The binder, an antibody Fv, covered a short stretch of strand and the neighboring loops on a dirigent protein from flowering plants (Mesangiospermae). All structures and binding outcomes described here were predicted computationally, and none was measured in an experiment.

Target sequence: MSHLHFYFHDILSGKNPSAIKIISPGGEGIYGFGKTFIFDDALTIGPNASTEVIGRAQGIYTFASQSELALLMTLTFEFTQGKYNGSSISILGRNPFMRDVREMPIVGGTGLFRFARGYALAHTLWFDIKSGDATVEYNVFVQHY

Starting design: VH: QVQLQESGPGLVKPSETLSLTCTVSGFSINFGFWHWVRQAPGKGLEWLGVIWYKGSAYYNTPFTSRLTISVDTSKNQFSLKLSSVTAADTAVYYCARQDDIYLDHWGQGTLVTVSS VL: EIVLTQSPDFQSVTPKEKVTITCRASQSVNQFLHWYQQKPDQSPKLLIKHVSQLQSGIPSRFSGSGSGTDFTLTINSLEAEDAATYYCQQSNDYPLTFGQGTKLEIK

Co-folded model of the target and the binder:
């Protein structure tokens, strides 16, 4: 079992956002059911976005609950540095993002992560309430061969 | 048990700054979202704003130019400053804790009167 | 801004009666609608979260229902201690907003 530790940077604001809204079902609500974003987010070695980029998180998140603040996260972590360079981990999970730490399962991977299983722990380090910009710490525990 | 307690001057002169502190016990403020709500005498509840414990804040539209919410995690406190007050700002001021997206614990409230 | 309109504004009620309070939102708030009780000279107290979920420690005579724009708080057998003002509140959108309140008094 391997332990990966990195920082996920979701940027909705500014001239060059890393995430954009692709579905907006009615209204300007903050947490509207069905609101959906596509993203291509930097993964960095440290919490500051200017630290070394080690990969990309690419996927979709959507507000998939009518009664709770929870995202359905569908994404890959693709690594571009280090011993896992060229390999990826696939995540499909429920992210109740207002909780301090959230767990999402690993559903597969490619390259060195072929047949991967395990889990990822997401911890929000920084969140801008107005823009939705966030930095999320990931601790990923992956069993692979 | 989570408890919230508002403190500050009960009387503020017009055009001055209203300043309140909420002290939290039974829970660490170094997590979550913290709100201020007020209620004018005989009136309903009015949401003022929210702060995330690391300092990101959002204010209700009428207050964006006058309201500042701040947090001091070392004292387990968060604070409200409302500048340029008028008689219309006379109210009971409540602090509240957010759980999920609802306000599960409220302070007892403190009356602030704006009068010459 | 989402406006919540409660009905009635005031109701004089007899103990043991069933009481119904409504809340209408100016646009959908999905399931992000909550109810608070405020007794005289007290702070608000969370009763019901997410439309119908009873907060811990709240008597089972309280219930909530509805969806989207139309919501109901029900007190199935009113007790004297339930004399209070009741507020609905939405958290679907900023700013957070409250209904104008419904005051229940005992006859």
């Amino acid at each position: 079992m391997s332990h990966l530790h990195f920082y996920f940077h979701d940027i909705l604001s500014g001239k060059n956002p890393s995430a954009i809204k692709i579905i907006s079902p009615g209204g300007e609500g903050i947490y509207g059911f069905g609101k959906t974003f596509i993203f291509d987010d930097a993964l960095t070695i440290g919490p500051n976005a200017s630290t070394e980029v080690i990969g990309r998180a690419q996927g979709i998140y959507t507000f998939a609950s009518q009664s709770e603040l929870a995202l359905l996260m569908t994404l890959t972590f693709e690594f571009t540095q280090g011993k896992y360079n060229g390999s990826s981990i696939s995540i499909l999970g429920r992210n109740p993002f207002m909780r301090d730490v959230r767990e999402m399962p690993i559903v597969g991977g490619t390259g060195l992560f072929r047949f991967a299983r395990g889990y990822a722990l997401a911890h929000t380090l920084w969140f801008d309430i107005k823009s939705g910009d966030a930095t999320v710490e990931y601790n990923v525990f992956v069993q692979h061969y | 048990q989570v408890q919230l307690q508002e403190s500050g001057p009960g009387l503020v002169k017009p055009s001055e700054t209203l300043s309140l502190t909420c002290t939290v016990s039974g829970f660490s403020i170094n997590f979550g979202f913290w709100h201020w709500v007020r209620q004018a005498p005989g009136k309903g509840l009015e949401w003022l704003g929210v702060i995330w414990y690391k300092g990101s804040a959002y204010y209700n539209t009428p207050f964006t130019s006058r309201l500042t919410i701040s947090v001091d995690t070392s004292k387990n406190q968060f604070s409200l400053k409302l500048s340029s007050v008028t008689a219309a700002d006379t109210a009971v001021y409540y602090c509240a804790r957010q759980d999920d997206i609802y306000l599960d614990h409220w302070g007892q409230g403190t009356l602030v009167t704006v009068s010459s | 801004e989402i406006v919540l309109t409660q009905s009635p504004d005031f109701q004089s009620v007899t103990p043991k009666e069933k009481v119904t309070i409504t809340c209408r939102a100016s646009q959908s708030v999905n399931q992000f609608l909550h109810w608070y009780q405020q007794k005289p000279d007290q702070s608000p107290k969370l009763l019901i979260k997410h439309v119908s979920q009873l907060q811990s420690g709240i008597p089972s005579r309280f219930s909530g229902s509805g969806s989207g724009t139309d919501f109901t708080l029900t007190i199935n057998s009113l007790e004297a201690e339930d004399a209070a003002t009741y507020y609905c509140q939405q958290s679907n959108d900023y700013p957070l907003t409250f209904g104008q309140g419904t005051k229940l008094e005992i006859k």

Numbering runs sequentially along each chain. Binder residues are marked VH or VL, and all others belong to the target.

The first variant, VH Tyr58→Gln, replaced a CDR-H2 ring that lay against Ile129 and Lys130. It came out behind the starting design in the prediction. No reliable binding geometry emerged, so the loss of aromatic packing was only a plausible explanation.

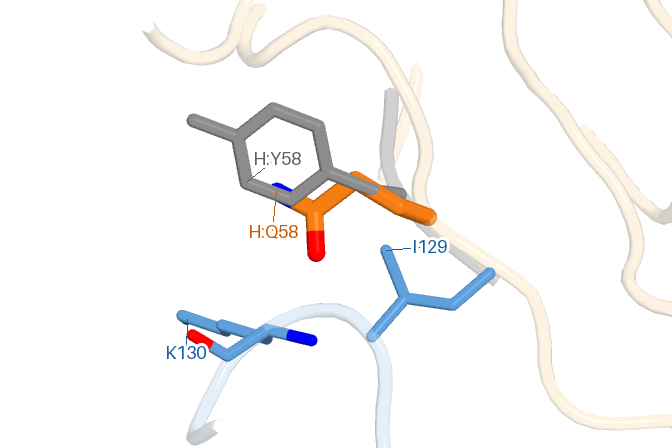
VH Tyr58→Gln beside Ile129 and Lys130, with the old side chain gray, the new one orange and target residues blue. Throughout, dashed lines are the polar contacts of just the one model drawn; the text follows the consensus of the predictions, so the two can differ.

VL Phe32→Tyr + VL Leu96→Phe altered a CDR-L1 ring touching Leu69 and a CDR-L3 residue with no steady target contact. The pair was computed to be favorable and became the best design so far. The tyrosine packed against Tyr31 and hydrogen-bonded to its backbone, while the new phenylalanine grazed Ile30. VH Trp52 and VH Ser56 also gained packing, but this variant alone could not apportion the credit.

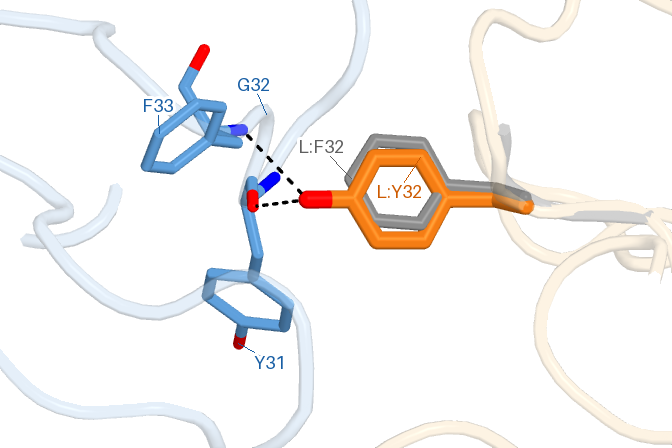
VL Phe32→Tyr near Tyr31, Gly32 and Phe33, with the old binder laid onto the new pose.

VL Asn30→Ser shortened a CDR-L1 side chain that hydrogen-bonded to the Gly26 backbone. The prediction hardly moved, and asparagine was kept. Serine only brushed Phe33, suggesting that the original bond contributed little.

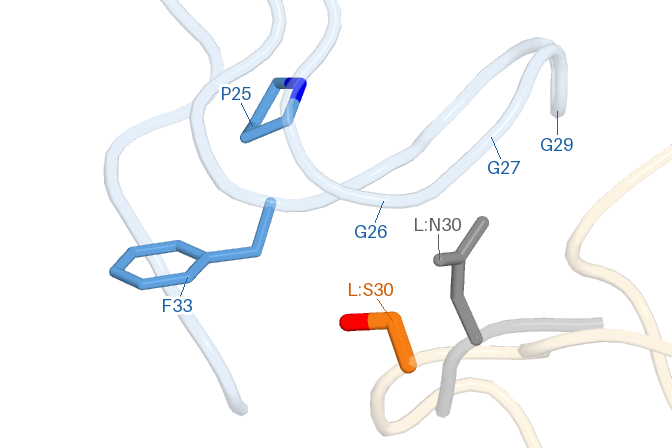
VL Asn30→Ser near Gly26, Gly27 and Phe33.

VL Tyr32→Phe removed the recently added hydroxyl from the ring that contacted Tyr31. The variant scored about level with the best design so far, which retained tyrosine. Phenylalanine packed against Tyr31 and Leu69 without the hydrogen bond. Because VL Phe96 was now the sole difference from the start, it probably accounted for the earlier gain, although its marginal contact did not explain how.

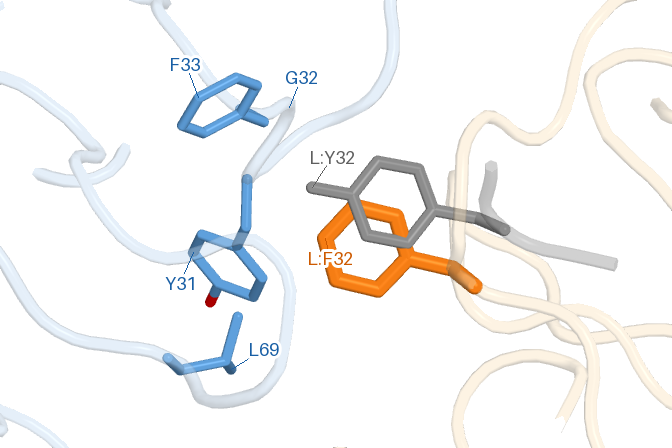
VL Tyr32→Phe near Tyr31, Phe33 and Leu69.

VH Asp100→Asn neutralized a CDR-H3 carboxylate resting against Glu68. This change was predicted to stabilize the complex and was carried forward. The amide hydrogen-bonded to the Ser67 backbone, and VH Lys54 gained a salt bridge to the target's Asp100, although some packing was lost elsewhere. Relief of repulsion from Glu68 was a likely contributor.

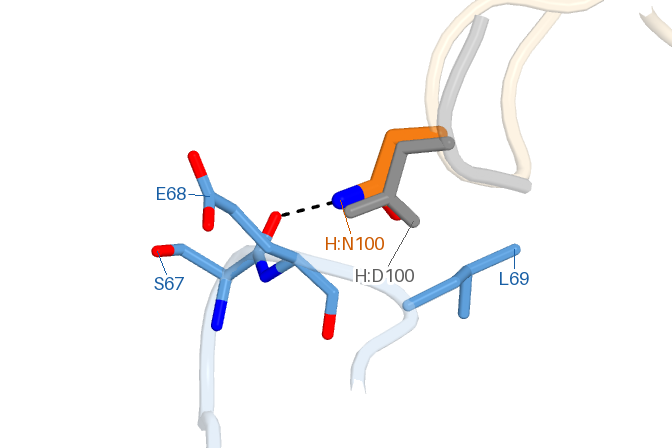
VH Asp100→Asn beside Ser67, Glu68 and Leu69.

VH Lys54→His replaced the CDR-H2 residue that formed that salt bridge and hydrogen-bonded to His123 and the Thr124 backbone. The result was inferior by the score. Histidine kept the Thr124 bond and packed against Leu125, but engaged neither Asp100 nor His123 of the target, probably because it is shorter and mostly uncharged.

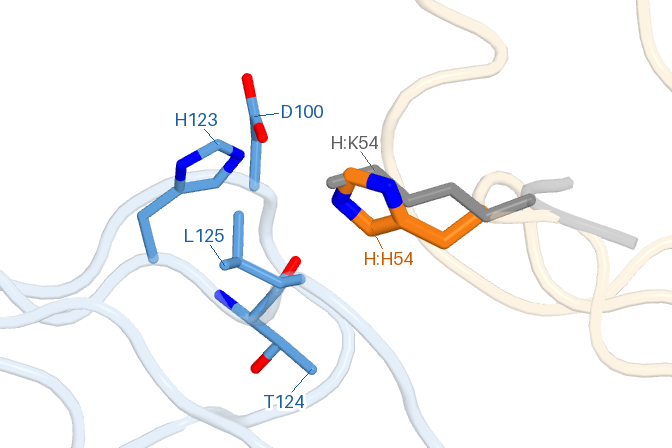
VH Lys54→His with the target's Asp100, His123, Thr124 and Leu125.

VH Ser56→Phe put a ring where a CDR-H2 serine had touched Ile129 and hydrogen-bonded to the backbones of Phe127 and Ile129. It was expected to hurt badly, and the binder could not be placed with confidence. A position so near the target backbone probably had little room for a bulky group unable to replace those bonds.

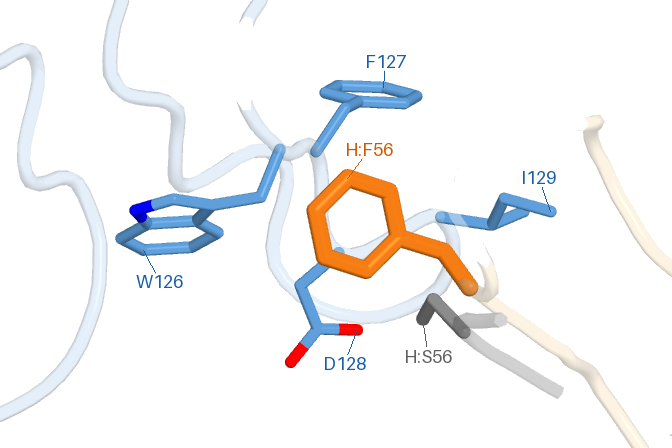
VH Ser56→Phe beside Phe127, Asp128 and Ile129.

In CDR-L3, VL Ser91→Val changed a residue in only glancing contact with Ile30. This variant fell far behind in the prediction and yielded no dependable pose. Target contacts did not explain the loss; the branched side chain may have disturbed the antibody's own loop packing.

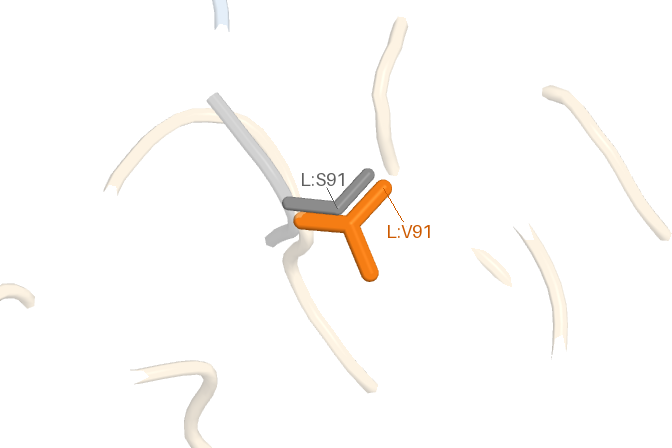
VL Ser91→Val, with no target residue close enough to be drawn.

VH Trp52→Phe reduced a CDR-H2 ring spanning Thr124, Trp126, Phe127 and Ile129. The computed effect was neutral, and tryptophan stayed. Phenylalanine held all those contacts except Trp126, so a smaller aromatic appeared sufficient, even though VH Lys54 lost its salt bridge and its Thr124 bond.

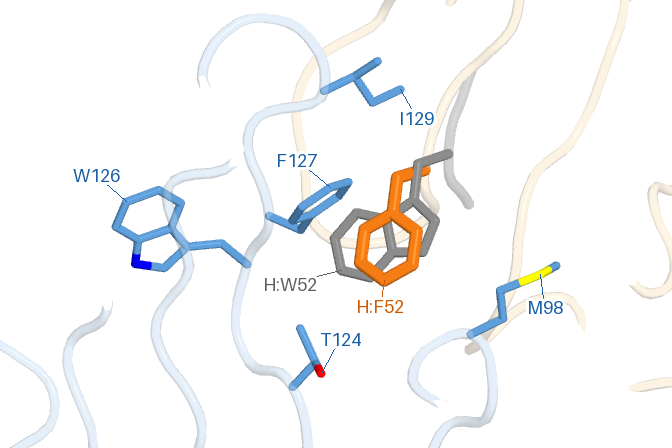
VH Trp52→Phe among Thr124, Trp126, Phe127 and Ile129.

VH Phe31→Met exchanged a CDR-H1 ring lying on Met98 and Arg99 for a flexible chain. Predicted binding was essentially unchanged, and the change was not adopted. Methionine made no consistent contact, implying that this packing mattered little.

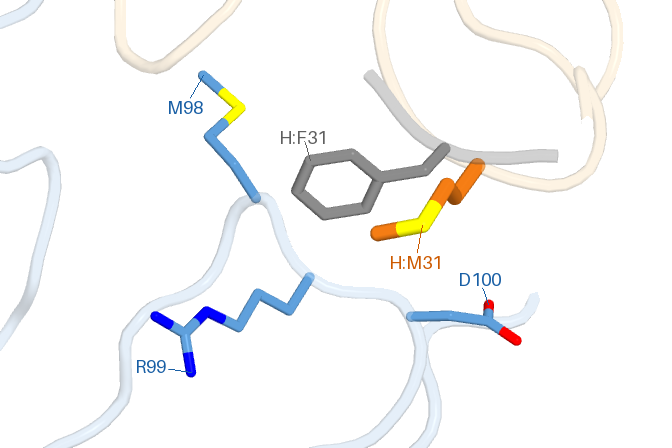
VH Phe31→Met near the target's Met98, Arg99 and Asp100.

VH Ile101→Phe enlarged a CDR-H3 residue that touched only Tyr31. It came out ahead in the prediction and joined the best design so far. The ring kept Tyr31 and also reached Ser67, Glu68 and Leu69, probably helping by bridging the two target loops. VH Asn100 moved its hydrogen bond to the Leu69 backbone, and VL Gln31 gained one to the Gln66 backbone. The VH Lys54 salt bridge and the bond from VL Tyr32 to Tyr31 were lost.

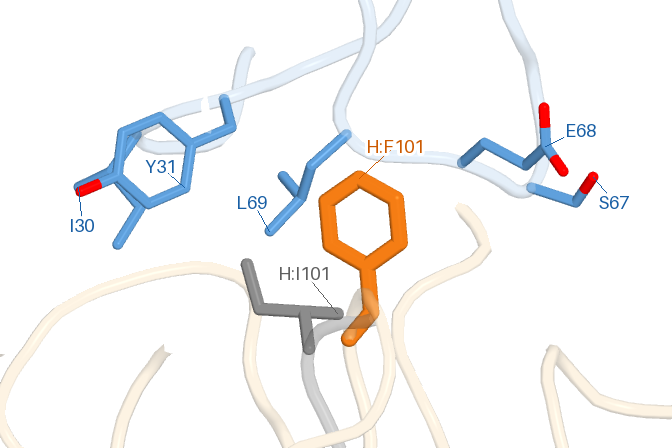
VH Ile101→Phe with Tyr31, Ser67, Glu68 and Leu69.

VH Phe33→Tyr + VH Ala57→Leu added a hydroxyl to a CDR-H1 ring set among Met98, Phe127 and Ile129, and enlarged a CDR-H2 residue that skimmed Ile129 and Lys130. Together they were predicted to destabilize the complex severely, and no trustworthy pose was obtained. Either a hydroxyl in nonpolar surroundings or crowding by leucine could have been responsible.

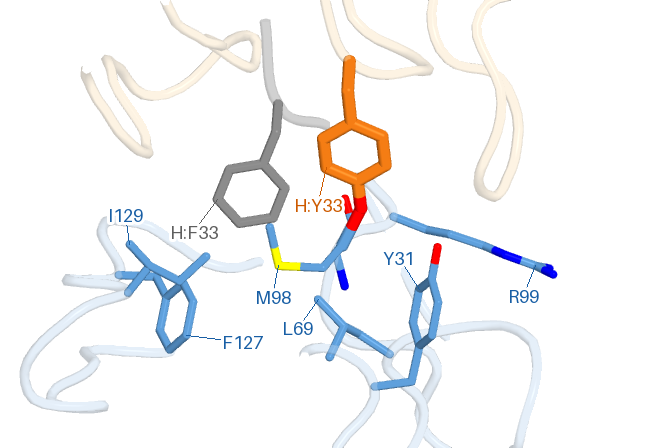
VH Phe33→Tyr near Met98, Phe127 and Ile129.

VH Lys54→His was then tried in the updated background, where lysine bonded to His123 and the Thr124 backbone and touched Leu125. This time the score was about even, and lysine was retained. Histidine again contacted Thr124 and Leu125. It may have cost less because there was no salt bridge left to lose, although VH Trp52→Phe had shed that bridge without penalty.

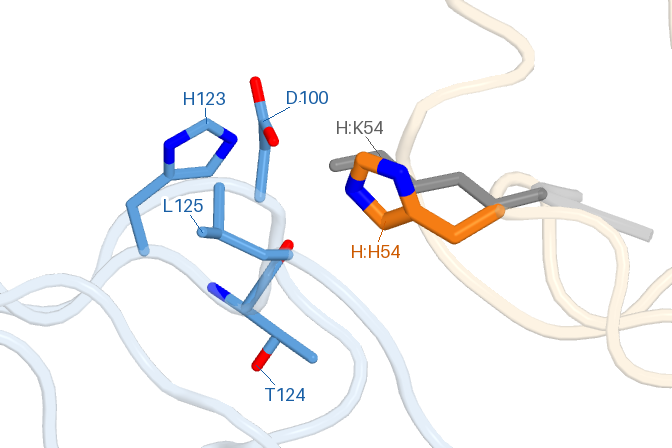
VH Lys54→His beside His123, Thr124 and Leu125.

VH Phe33→Tyr + VH Ser56→Asn altered both the ring contacting Met98, Phe127 and Ile129 and the serine bonded to the Ile129 backbone. The combination was computed to be highly unfavorable, leaving the binder's placement uncertain. Each position had already figured in a large loss, so neither change could be singled out.

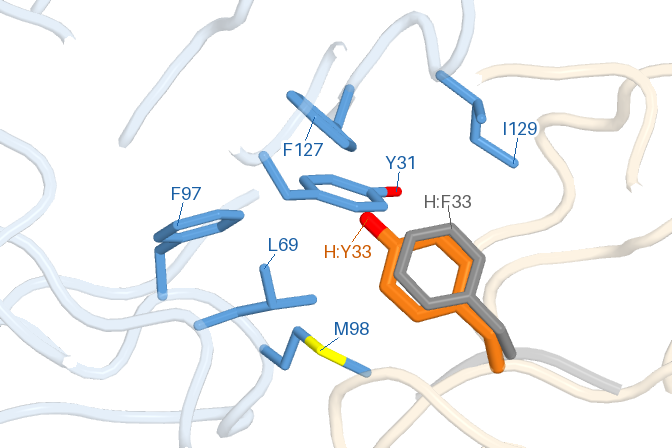
VH Phe33→Tyr with Leu69, Met98, Phe127 and Ile129.

VH Ser56→Lys + VL Gln31→Glu introduced charges at residues that hydrogen-bonded to the backbones of Ile129 and Gln66, respectively. The variant was far inferior by the score and gave no credible geometry. Lysine may have been too large, and glutamate, which lacks the amide donor, may have suited the loop bearing Glu68 poorly.

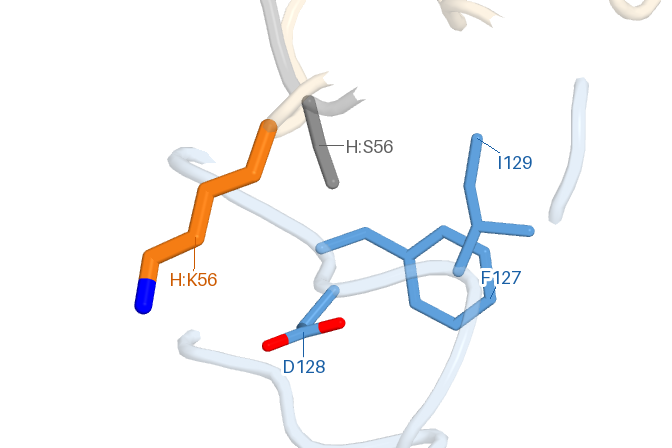
VH Ser56→Lys beside Phe127, Asp128 and Ile129.

VH Trp52→Ile + VH Asn100→Val placed branched aliphatic groups where tryptophan had covered Thr124 through Phe127 and Ile129, and asparagine had contacted Glu68 and the Leu69 backbone. The pair was expected to hurt binding greatly. Isoleucine touched Met98, Phe127 and Ile129 but left the rest of the strand, while valine met Glu68 without the backbone bond. Neighboring contacts also shifted, and VH Tyr53 lost its hydrogen bond to the target's Asp100. Reduced strand coverage, missing polar contacts or both could have caused the decline.

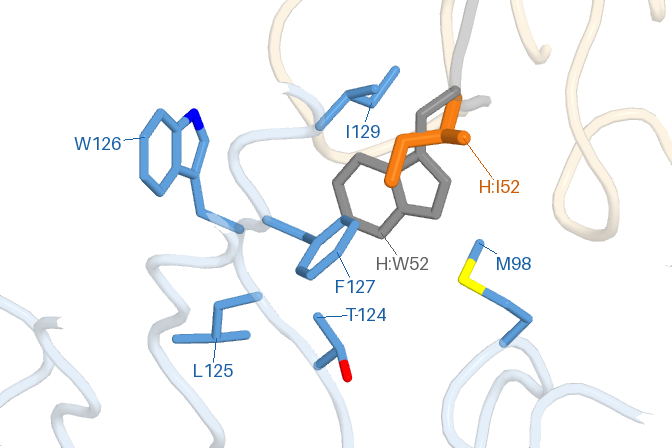
VH Trp52→Ile near Met98, Thr124, Trp126, Phe127 and Ile129.

VH Phe33→Leu + VH Asn100→His changed the ring on Met98, Phe127 and Ile129 along with the amide at Glu68 and Leu69. The prediction showed no clear difference, and neither change was kept. Leucine held Met98 and Ile129, while histidine lay along Ser67 to Leu69 and preserved the backbone bond. Each apparently conserved the essential chemistry of its site.

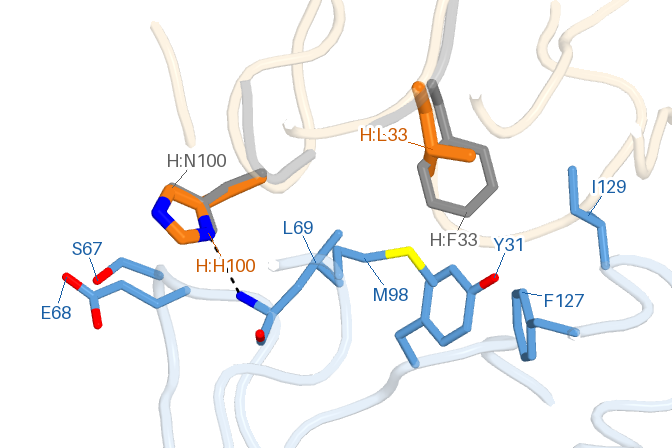
VH Phe33→Leu + VH Asn100→His with Ser67, Glu68, Leu69, Met98, Phe127 and Ile129.

The best design overall carried VH Asp100→Asn + VH Ile101→Phe + VL Phe32→Tyr + VL Leu96→Phe. It came out far ahead of the start in the prediction, with moderate confidence in the modelled interface.

Final design: VH: QVQLQESGPGLVKPSETLSLTCTVSGFSINFGFWHWVRQAPGKGLEWLGVIWYKGSAYYNTPFTSRLTISVDTSKNQFSLKLSSVTAADTAVYYCARQDNFYLDHWGQGTLVTVSS VL: EIVLTQSPDFQSVTPKEKVTITCRASQSVNQYLHWYQQKPDQSPKLLIKHVSQLQSGIPSRFSGSGSGTDFTLTINSLEAEDAATYYCQQSNDYPFTFGQGTKLEIK

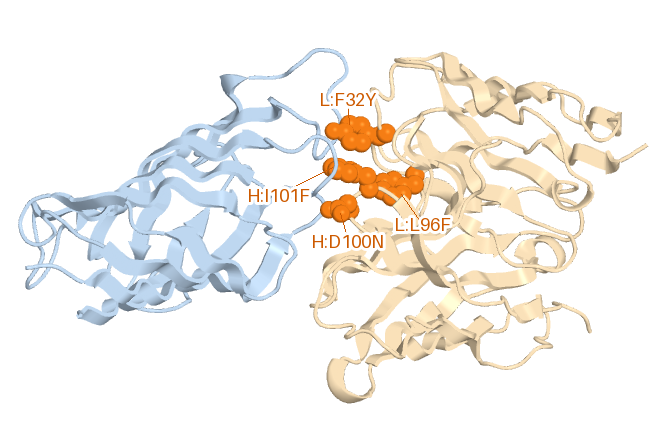
The final complex, with the target pale blue, the binder pale orange and side chains that differ from the start as orange spheres.

The predictions favored nonpolar cover over Met98, Phe127, Ile129 and the adjoining strand: an aromatic at VH 52, phenylalanine or possibly leucine at VH 33, and tyrosine rather than glutamine at VH 58. At the Ser67 to Leu69 loop, they favored a neutral hydrogen-bond donor at VH 100 and a phenylalanine at VH 101 that also reached Tyr31. VL Asn92 and VL Tyr94 held Ile30 but were never varied, and phenylalanine appeared preferable nearby at VL 96. Lysine was the safer choice at VH 54, whereas VH 31, VL 30 and VL 32 tolerated the changes tried. The results argued against an acid beside Glu68, enlargement of the serines at VH 56 and VL 91 and, on the evidence of paired changes only, tyrosine at VH 33.